Antibody design against a cupin domain protein

The target is an (S)-ureidoglycine aminohydrolase cupin domain-containing protein from Pseudomonadota.

Target sequence: MTQIIVDHNPSEEKLKQLGVSSWSIWDCAPSKFPLNFDSATESAYVLEGEIHVTPQGGETVVIKAGDFVVFPKGLKSNWEVTKQLKKHYKHS

Starting antibody Fv, numbered sequentially along each chain: VH: QVQLKESGPGILQPSQTLSLTCSFSGFSFDEIPLGASWIRQPSGKGLEWLAHISQDDDTYYNPSLKSRLKISKDTSNNQVFLKITSVDTADTATYYCVQLYRNYWGQGTSVTVSS VL: DIVLTQSPGSLAVSLGQRATISCRASESLNDDGSDWLHWYQQKPGQPPKLLIYRASDRASGIPDRFSGSGSRTDFTLTINPVEADDVATYYCQQFDELPVTFGAGTKLEIK

Predicted starting complex, target first:
């Protein structure tokens, strides 16, 4: 199962229970690149920016600041970072 | 804070092999899914992209130099390497290690191929 | 490979005047409504500094006198007004496809 799951309106309770504020930070400048999640699932909370993620053979998903997203293990995707990105992330 | 630091021989002779090392700090190598690139710049001239190695170990080379270039990485030591074989004076340049998609540049290391 | 042709190769401009630098791509850089052309400033002894991304968006901390315009294959960096601190070489760079490529650069000097 390689479907990207987006929660555009995550509750404060959800974020607190997951411990998102303690997760690592990652940033990326506006650019385009392929990104495959071969080794692990990534959960992320976007602090700043916007990305357009297109799964191989699937529809583009737009993810913005304030969104919680899960990139499942096995996902093969193309990323477009359209605004300077900053996110919390955790691998599982 | 993400930092990239290049190291190399400084000076070498024509026909030798140039070996460059880029050391990363301020992140886990598993957090570098976009890989790393090498870019060079001869004094007073433009920027020339040389090579890229992805997280998946896919390698990409400047076609005009491909036969002389080898990029590799050592994830356990947070390092990326570039080798250029059979150097000549045209390889004299500043060499940058770059996470270009994240806009992180090293300060560069100067290499002179003396005749 | 996408070839970027910059013009002019060098440019001398009086303080307070406008500088215009052109970059033409061998293929369209438009992908899904975005033009993947970046502009960098480089001063001697330093790595390049990002000025403009996606043709027209200023990077953080870049003053309004730097602006980018154009689309598809034809792009322009405008510096208005030119200040003494702007003496540098300017490069366009494309992120539309691999390998990423750069223009040959434009040296800006004060007249």
């Amino acid at each position: 199962m390689t479907q990207i799951i987006v929660d555009h309106n995550p509750s404060e309770e959800k974020l607190k229970q997951l411990g998102v504020s303690s997760w690592s930070i990652w940033d990326c400048a506006p650019s385009k690149f392929p990104l495959n999640f071969d080794s692990a699932t990534e959960s992320a909370y976007v602090l700043e920016g916007e990305i357009h993620v297109t799964p191989q053979g699937g529809e583009t998903v737009v993810i913005k600041a304030g969104d919680f997203v899960v990139f499942p293990k096995g996902l093969k995707s193309n990323w477009e970072v359209t605004k300077q990105l900053k996110k919390h992330y955790k691998h599982s | 804070q993400v930092q990239l630091k290049e190291s190399g021989p400084g000076i070498l002779q024509p026909s030798q092999t140039l070996s460059l090392t880029c050391s990363f700090s301020g992140f886990s190598f598993d957090e570098i899914p976009l890989g790393a690139s090498w870019i060079r710049q001869p004094s007073g001239k433009g920027l020339e992209w040389l090579a890229h190695i992805s997280q998946d170990d896919d390698t990409y080379y400047n076609p005009s130099l491909k036969s002389r270039l080898k990029i590799s990485k050592d994830t356990s030591n947070n390092q990326v390497f570039l080798k250029i074989t059979s150097v000549d004076t045209a390889d004299t340049a500043t060499y940058y290690c770059v996470q270009l998609y994240r806009n992180y540049w090293g300060q560069g290391t100067s290499v002179t191929v003396s005749s | 490979d996408i070839v970027l042709t910059q013009s002019p190769g060098s440019l001398a401009v009086s303080l307070g005047q406008r500088a215009t630098i052109s970059c033409r791509a061998s293929e369209s850089l438009n992908d899904d409504g975005s033009d993947w052309l970046h502009w960098y400033q480089q001063k001697p002894g330093q790595p390049p500094k990002l000025l403009i991304y996606r043709a027209s968006d200023r990077a953080s901390g870049i003053p309004d006198r730097f602006s980018g315009s154009g689309s598809r294959t034809d792009f322009t960096l405008t510096i208005n007004p030119v200040e003494a601190d702007d003496v540098a070489t300017y490069y366009c760079q494309q992120f539309d496809e691999l390998p990423v490529t750069f223009g040959a650069g434009t040296k800006l000097e004060i007249k």

Every structure and outcome here reflects how a prediction model sees the interface, and none is a laboratory measurement.

1. What happens with VL D31S, F95L and D96A? The variant ranks far worse than the start, which remains the current lead. Both aspartates lose their salt bridges to target K32, leaving only hydrogen bonds, while VL L95 still rests against target S31. Leaving the lysine without an acidic partner may be the cost, though the replacements are not tested separately.

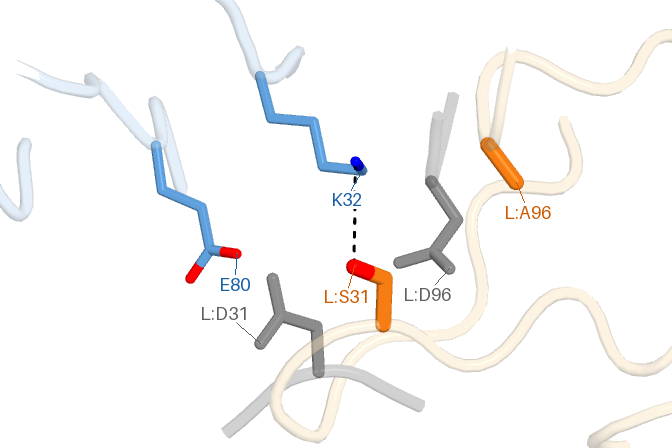
VL D31S and D96A near target K32 and E80, with old side chains gray, new ones orange and target residues blue. Throughout, dashed lines are the polar contacts of just the one model drawn; the discussion ignores those that don't recur across predictions.

2. How do VH L34H with VL R54Y and D96G fare? They are predicted to be very harmful. In the current lead, VH L34 lies against target W26 and F33, VL R54 hydrogen-bonds to the backbone of target T82, and VL D96 pairs with target K32. The model cannot place the variant reliably, so a mismatch between polar histidine and the aromatic patch is only one possible cause.

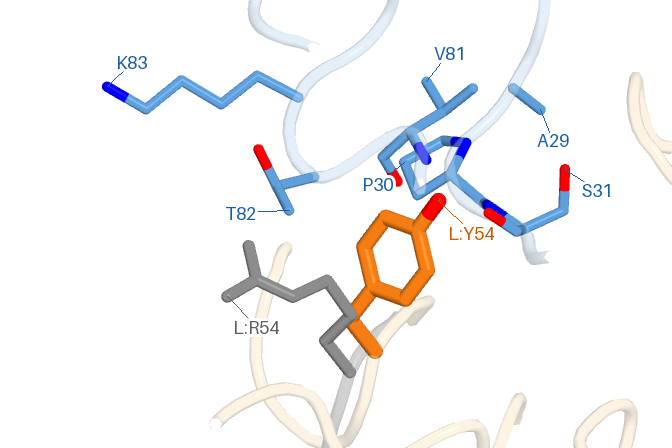
VL R54Y, overlaid on the earlier design's pose, near target P30, T82 and K83.

3. What about VH R102H with VL D31E and D96G? By the model, this design is far less likely to bind, and its position on the target is uncertain. VH R102, in CDR-H3, normally lies along target W26 and C28 and holds D27 by a salt bridge and a hydrogen bond to its backbone. Histidine, shorter and mostly neutral, probably cannot do the same, and both partners of target K32 change too.

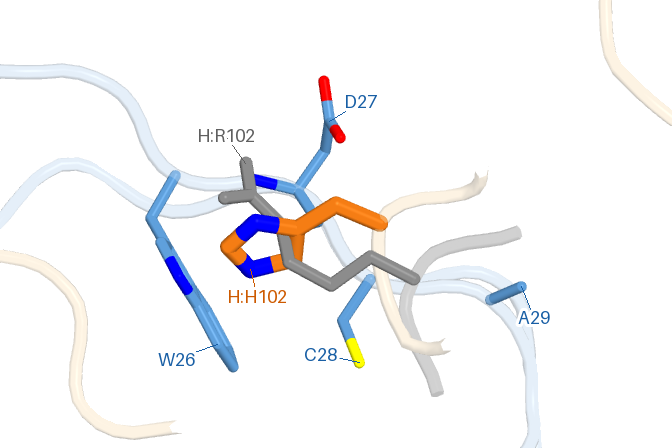
VH R102H beside target W26, D27 and C28.

4. What does VL D31P do alone? It is predicted to be harmless, ranking about the same, and is not carried forward. Proline only grazes target K32, so this salt bridge disappears, as does the backbone hydrogen bond from VL D96. The bridge may be dispensable because VL D96 keeps its own, or because removing a negative charge near target E80 offsets the loss.

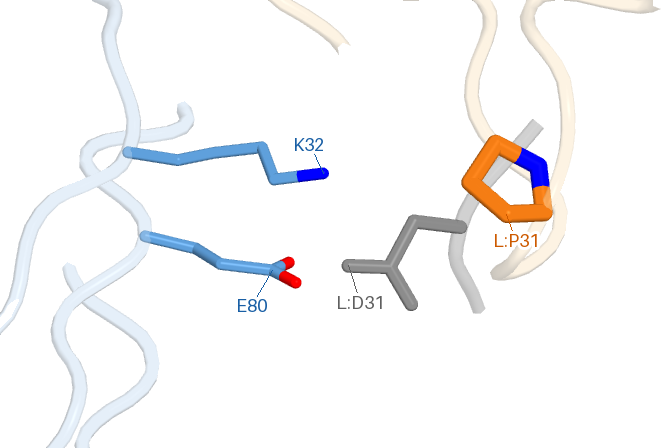
VL D31P beside target K32 and E80.

5. Where do VH P33L, Y101F and N103K leave the design? It ranks far worse, with no dependable pose. Beforehand, VH P33 touches target W26 and L35, VH Y101 sits against target S31 and F33, and VH N103 just brushes target A29. Losing proline's rigidity, removing a hydroxyl or adding a charge could each disturb these loops.

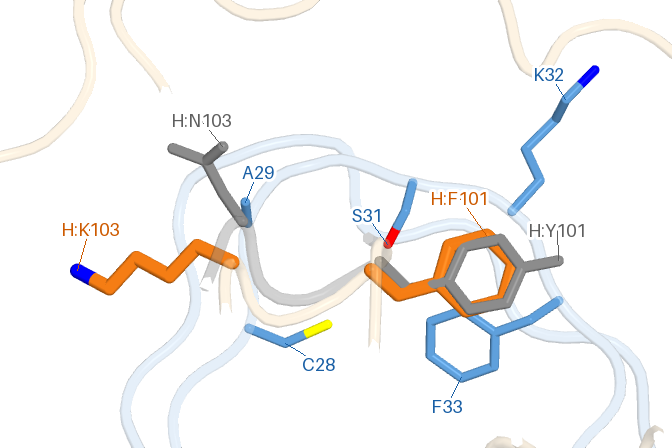
VH Y101F and N103K near target A29, S31 and F33.

6. What follows from VH Y101F, R102N and Y104K, all in CDR-H3? The result is far inferior by the score, and the model settles on no clear complex. VH R102 and Y104 both hydrogen-bond to target D27 in the current lead. Asparagine cannot supply the salt bridge and lysine lacks the ring that lies on D27, so a weakened hold there is plausible.

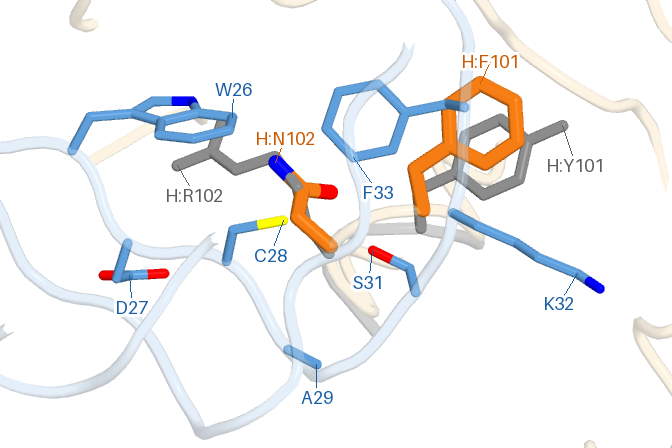
VH Y101F and R102N near target W26, D27, S31 and F33.

7. How does the model judge VH Y101W with VL F95W and D96G? It ranks them far worse and offers no trustworthy pose. VH Y101 and VL F95 both press on target S31, so two larger rings may crowd that spot. Glycine also removes a salt bridge to target K32.

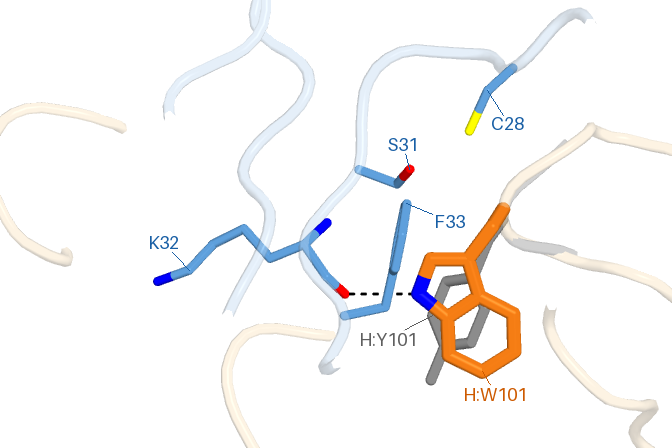
VH Y101W beside target S31, K32 and F33.

8. And VH Y101M by itself? It ranks worse. Methionine keeps the backbone hydrogen bonds with target A29 and S31 and still touches S31 and F33, so the contacts do not explain the drop. A flat, rigid ring may fit against target F33 better than a flexible chain.

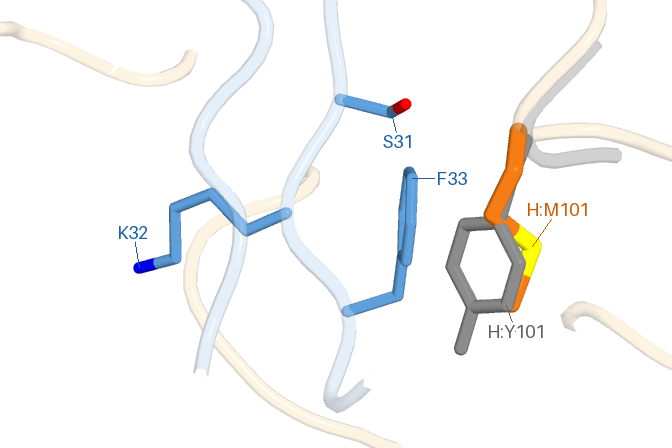
VH Y101M beside target S31, K32 and F33.

9. What comes of VH Y101I with VL D31Q and R54A? Binding becomes far less likely by the model, which finds no convincing placement. The replacements remove the ring against target F33, a charge paired with target K32 and the long side chain reaching target T82. Any of these losses could contribute.

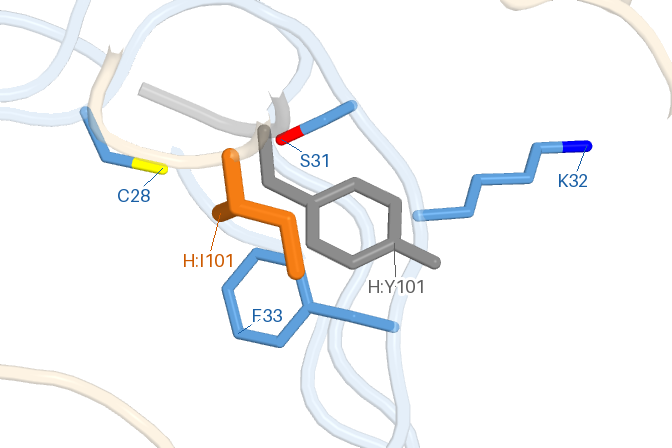
VH Y101I near target C28, S31 and F33.

10. What is the effect of VL D31Y, Y53V and R54T? The set is predicted to be very harmful, leaving the pose unresolved. In the current lead, VL Y53 and R54 of CDR-L2 cover target P30 and T82, and shorter, branched residues may fall short of them. VL D31 tolerates proline, but a bulky tyrosine beside target K32 could behave differently.

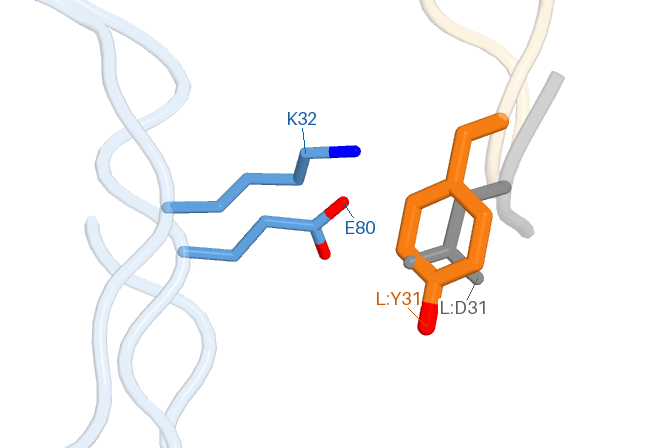
VL D31Y beside target K32 and E80.

11. How do VH R102Y with VL R54L and D96Q compare? They are far inferior by the score, and no reliable contacts can be read. Neutral residues cannot keep the salt bridges to target D27 and K32, and leucine's side chain cannot hydrogen-bond to target T82. The combined loss of polar anchors is a likely reason.

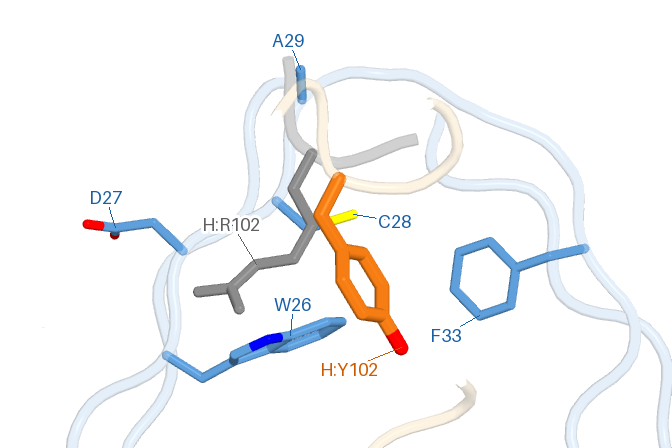
VH R102Y near target W26, D27 and F33.

12. What does VH I32Y do alone? It ranks better and becomes the current lead. Isoleucine at this CDR-H1 position has no consistent contact, whereas tyrosine reaches target L35, suggesting that the larger ring covers useful hydrophobic surface. Elsewhere, VL Y53 gains contact with target K83, and VH D56 no longer sits near the like-charged target D38.

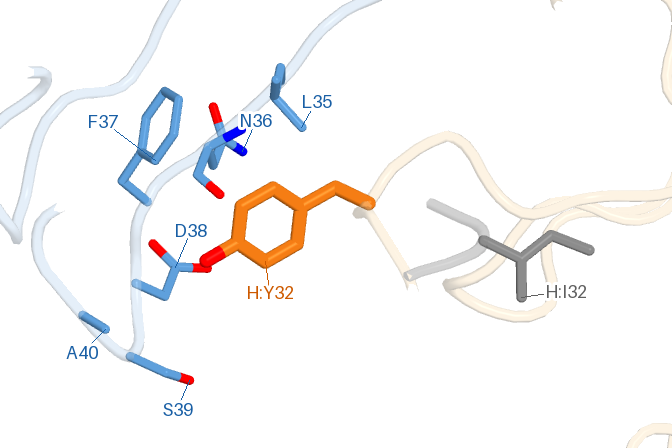
VH I32Y near target L35, N36 and D38, with the old binder overlaid on the new pose.

13. What happens on adding VH S28A and F29I with VL Y53R? The design ranks far worse than the current lead. Neither VH position steadily touches the target before or after, while VL 53 trades target P30 and K83 for A29 and P30. VH Y101 loses its backbone pairing with target A29 and its packing against S31, and VH E31 loses a hydrogen bond to target Y89. Gains such as a hydrogen bond from VH D58 to target N36 apparently do not compensate.

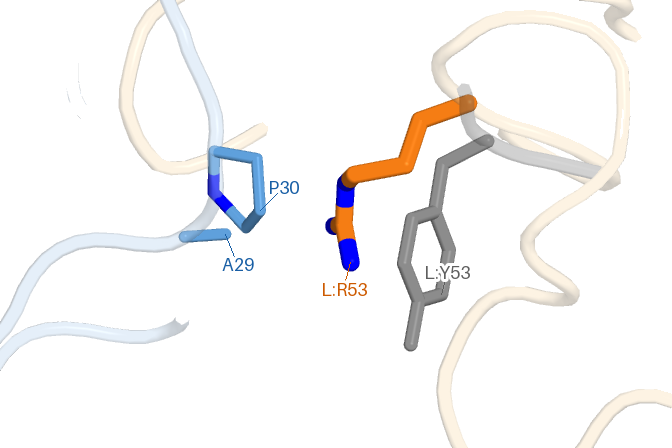
VL Y53R near target A29 and P30, with the old binder overlaid on the new pose.

14. What about VH F29D with VL Y53D and R54T? The model finds this variant far less likely to bind and cannot dock it with confidence. The VL replacements shorten the side chains covering target P30, T82 and K83. VH F29 has no steady contact, but a charge in place of its ring might unsettle CDR-H1.

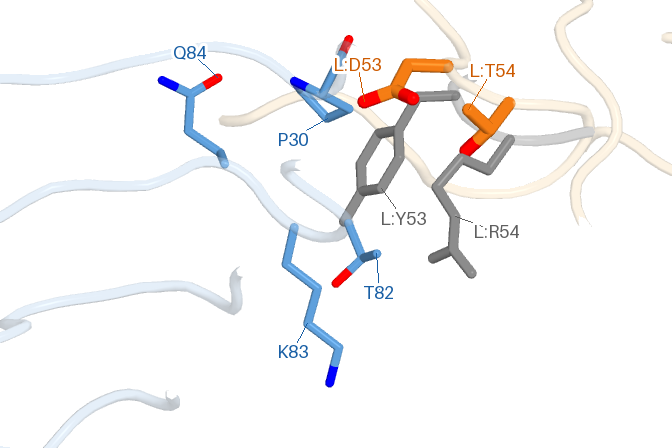
VL Y53D and R54T, overlaid on the earlier design's pose, near target P30, T82 and K83.

15. How do VH F29I and Y60I with VL A59F fare? They are superior by the score, and all three join the current lead. VL F59, a framework residue, reaches target Q84, where alanine made no lasting contact. That added surface is the visible explanation, although the VH replacements, which stay clear of the target, could help indirectly.

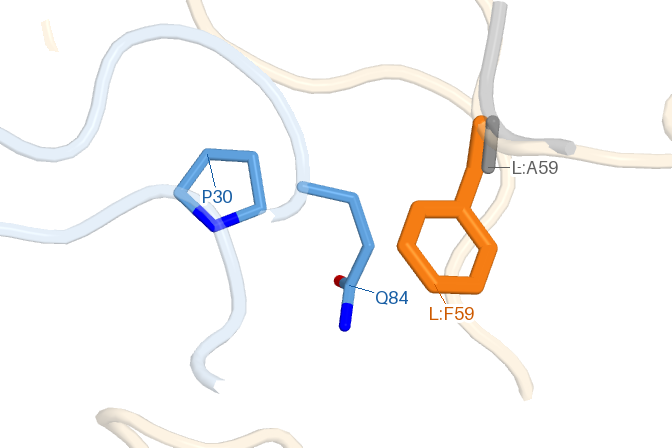
VL A59F near target P30 and Q84.

16. What follows from VH Y32I and Y101L with VL Y53F? They are predicted to be very harmful, and the pose becomes uncertain. In the current lead, VH Y32 lies against target W26, L35 and E42 and hydrogen-bonds to E42 and K87, a dual role that isoleucine cannot fill. The ring against target F33 and the hydroxyl of VL Y53 also go, so the blame may be shared.

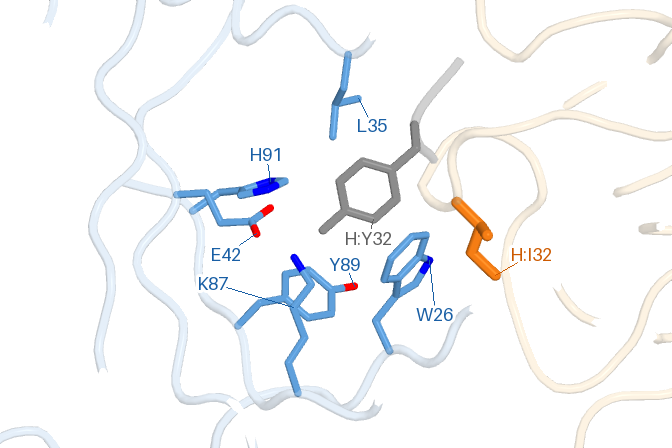
VH Y32I, overlaid on the earlier design's pose, near target W26, L35, E42 and K87.

17. Where do VH L34F and R102E with VL D96T leave things? The variant ranks far worse, without a credible pose. Glutamate puts a negative charge where arginine paired with target D27, which probably causes repulsion. Phenylalanine may also crowd target W26 and F33, and threonine gives up a salt bridge to target K32.

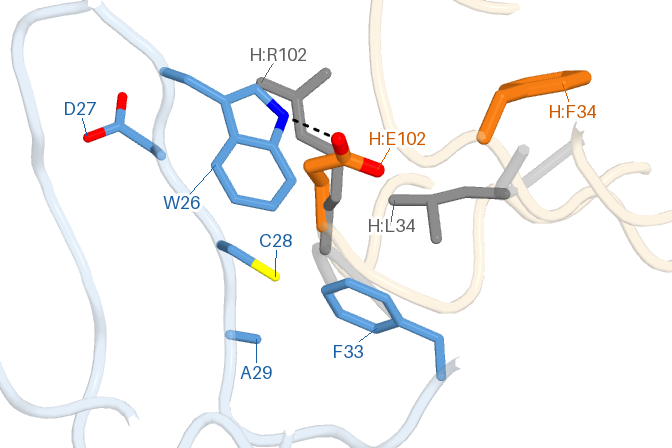
VH R102E and L34F near target W26, D27 and F33.

18. What comes of VH L100I with VL D32N and D96L? Together they are predicted to be helpful, and all are kept. VL L96 only skims target K32, losing the salt bridge and backbone hydrogen bond, while VL N32 brushes target E80 and VH 100 still has no steady contact. VL W36 gains contact with target P30, but VL H38 loses its hydrogen bond there, and VH Y32 stops packing against target E42. The contacts do not readily explain the gain. Less negative charge around target E80 may help while VL D31 still pairs with K32.

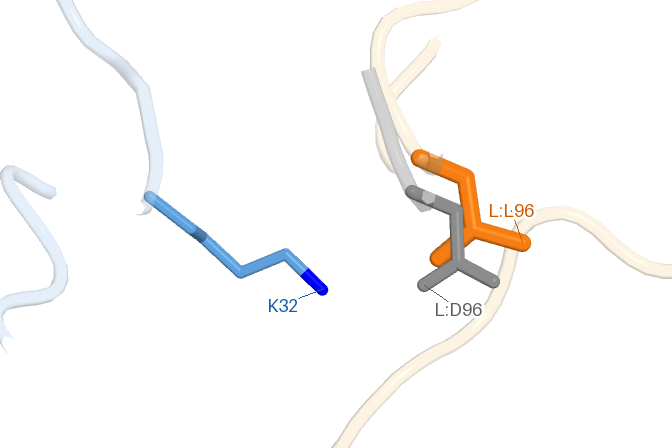
VL D96L beside target K32.

The best design overall comes from trial 18 and carries VH F29I, I32Y, Y60I and L100I with VL D32N, A59F and D96L. It ranks far better than the start, and its interface is predicted with confidence.

Final sequence: VH: QVQLKESGPGILQPSQTLSLTCSFSGFSIDEYPLGASWIRQPSGKGLEWLAHISQDDDTIYNPSLKSRLKISKDTSNNQVFLKITSVDTADTATYYCVQIYRNYWGQGTSVTVSS VL: DIVLTQSPGSLAVSLGQRATISCRASESLNDNGSDWLHWYQQKPGQPPKLLIYRASDRFSGIPDRFSGSGSRTDFTLTINPVEADDVATYYCQQFLELPVTFGAGTKLEIK

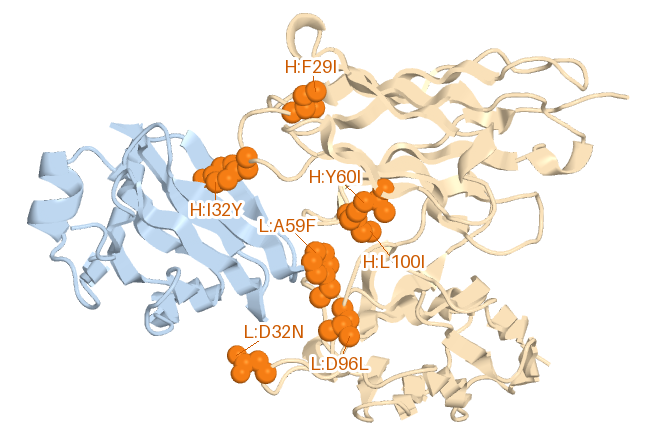
The whole final complex, with the target pale blue, the binder pale orange and side chains that differ from the start as orange spheres.

What, then, does this target want from a binder? The predictions favor a CDR-H3 with tyrosine at VH 101 against target S31 and F33, its backbone paired with A29, and with VH R102 and Y104 holding target D27. In CDR-H1, nonpolar VH P33 and L34 cover the patch of target W26, F33 and L35, while VH E31 meets target Y89. Tyrosine at VH 32, the only replacement predicted to help on its own, adds packing and, in the final design, hydrogen bonds to target E42 and K87.

On VL, the predictions favor aromatic side chains at 36, 53, 59 and 95 over target P30 to K32, E80, K83 and Q84, with arginine at 54 reaching target T82. One acidic partner for target K32 appears to be enough.

They argue against removing both of that lysine's partners, replacing VH Y101 or R102, or shortening VL Y53 and R54. Apart from VH Y101M, these warnings rest on combined replacements, so each is less certain for any one position.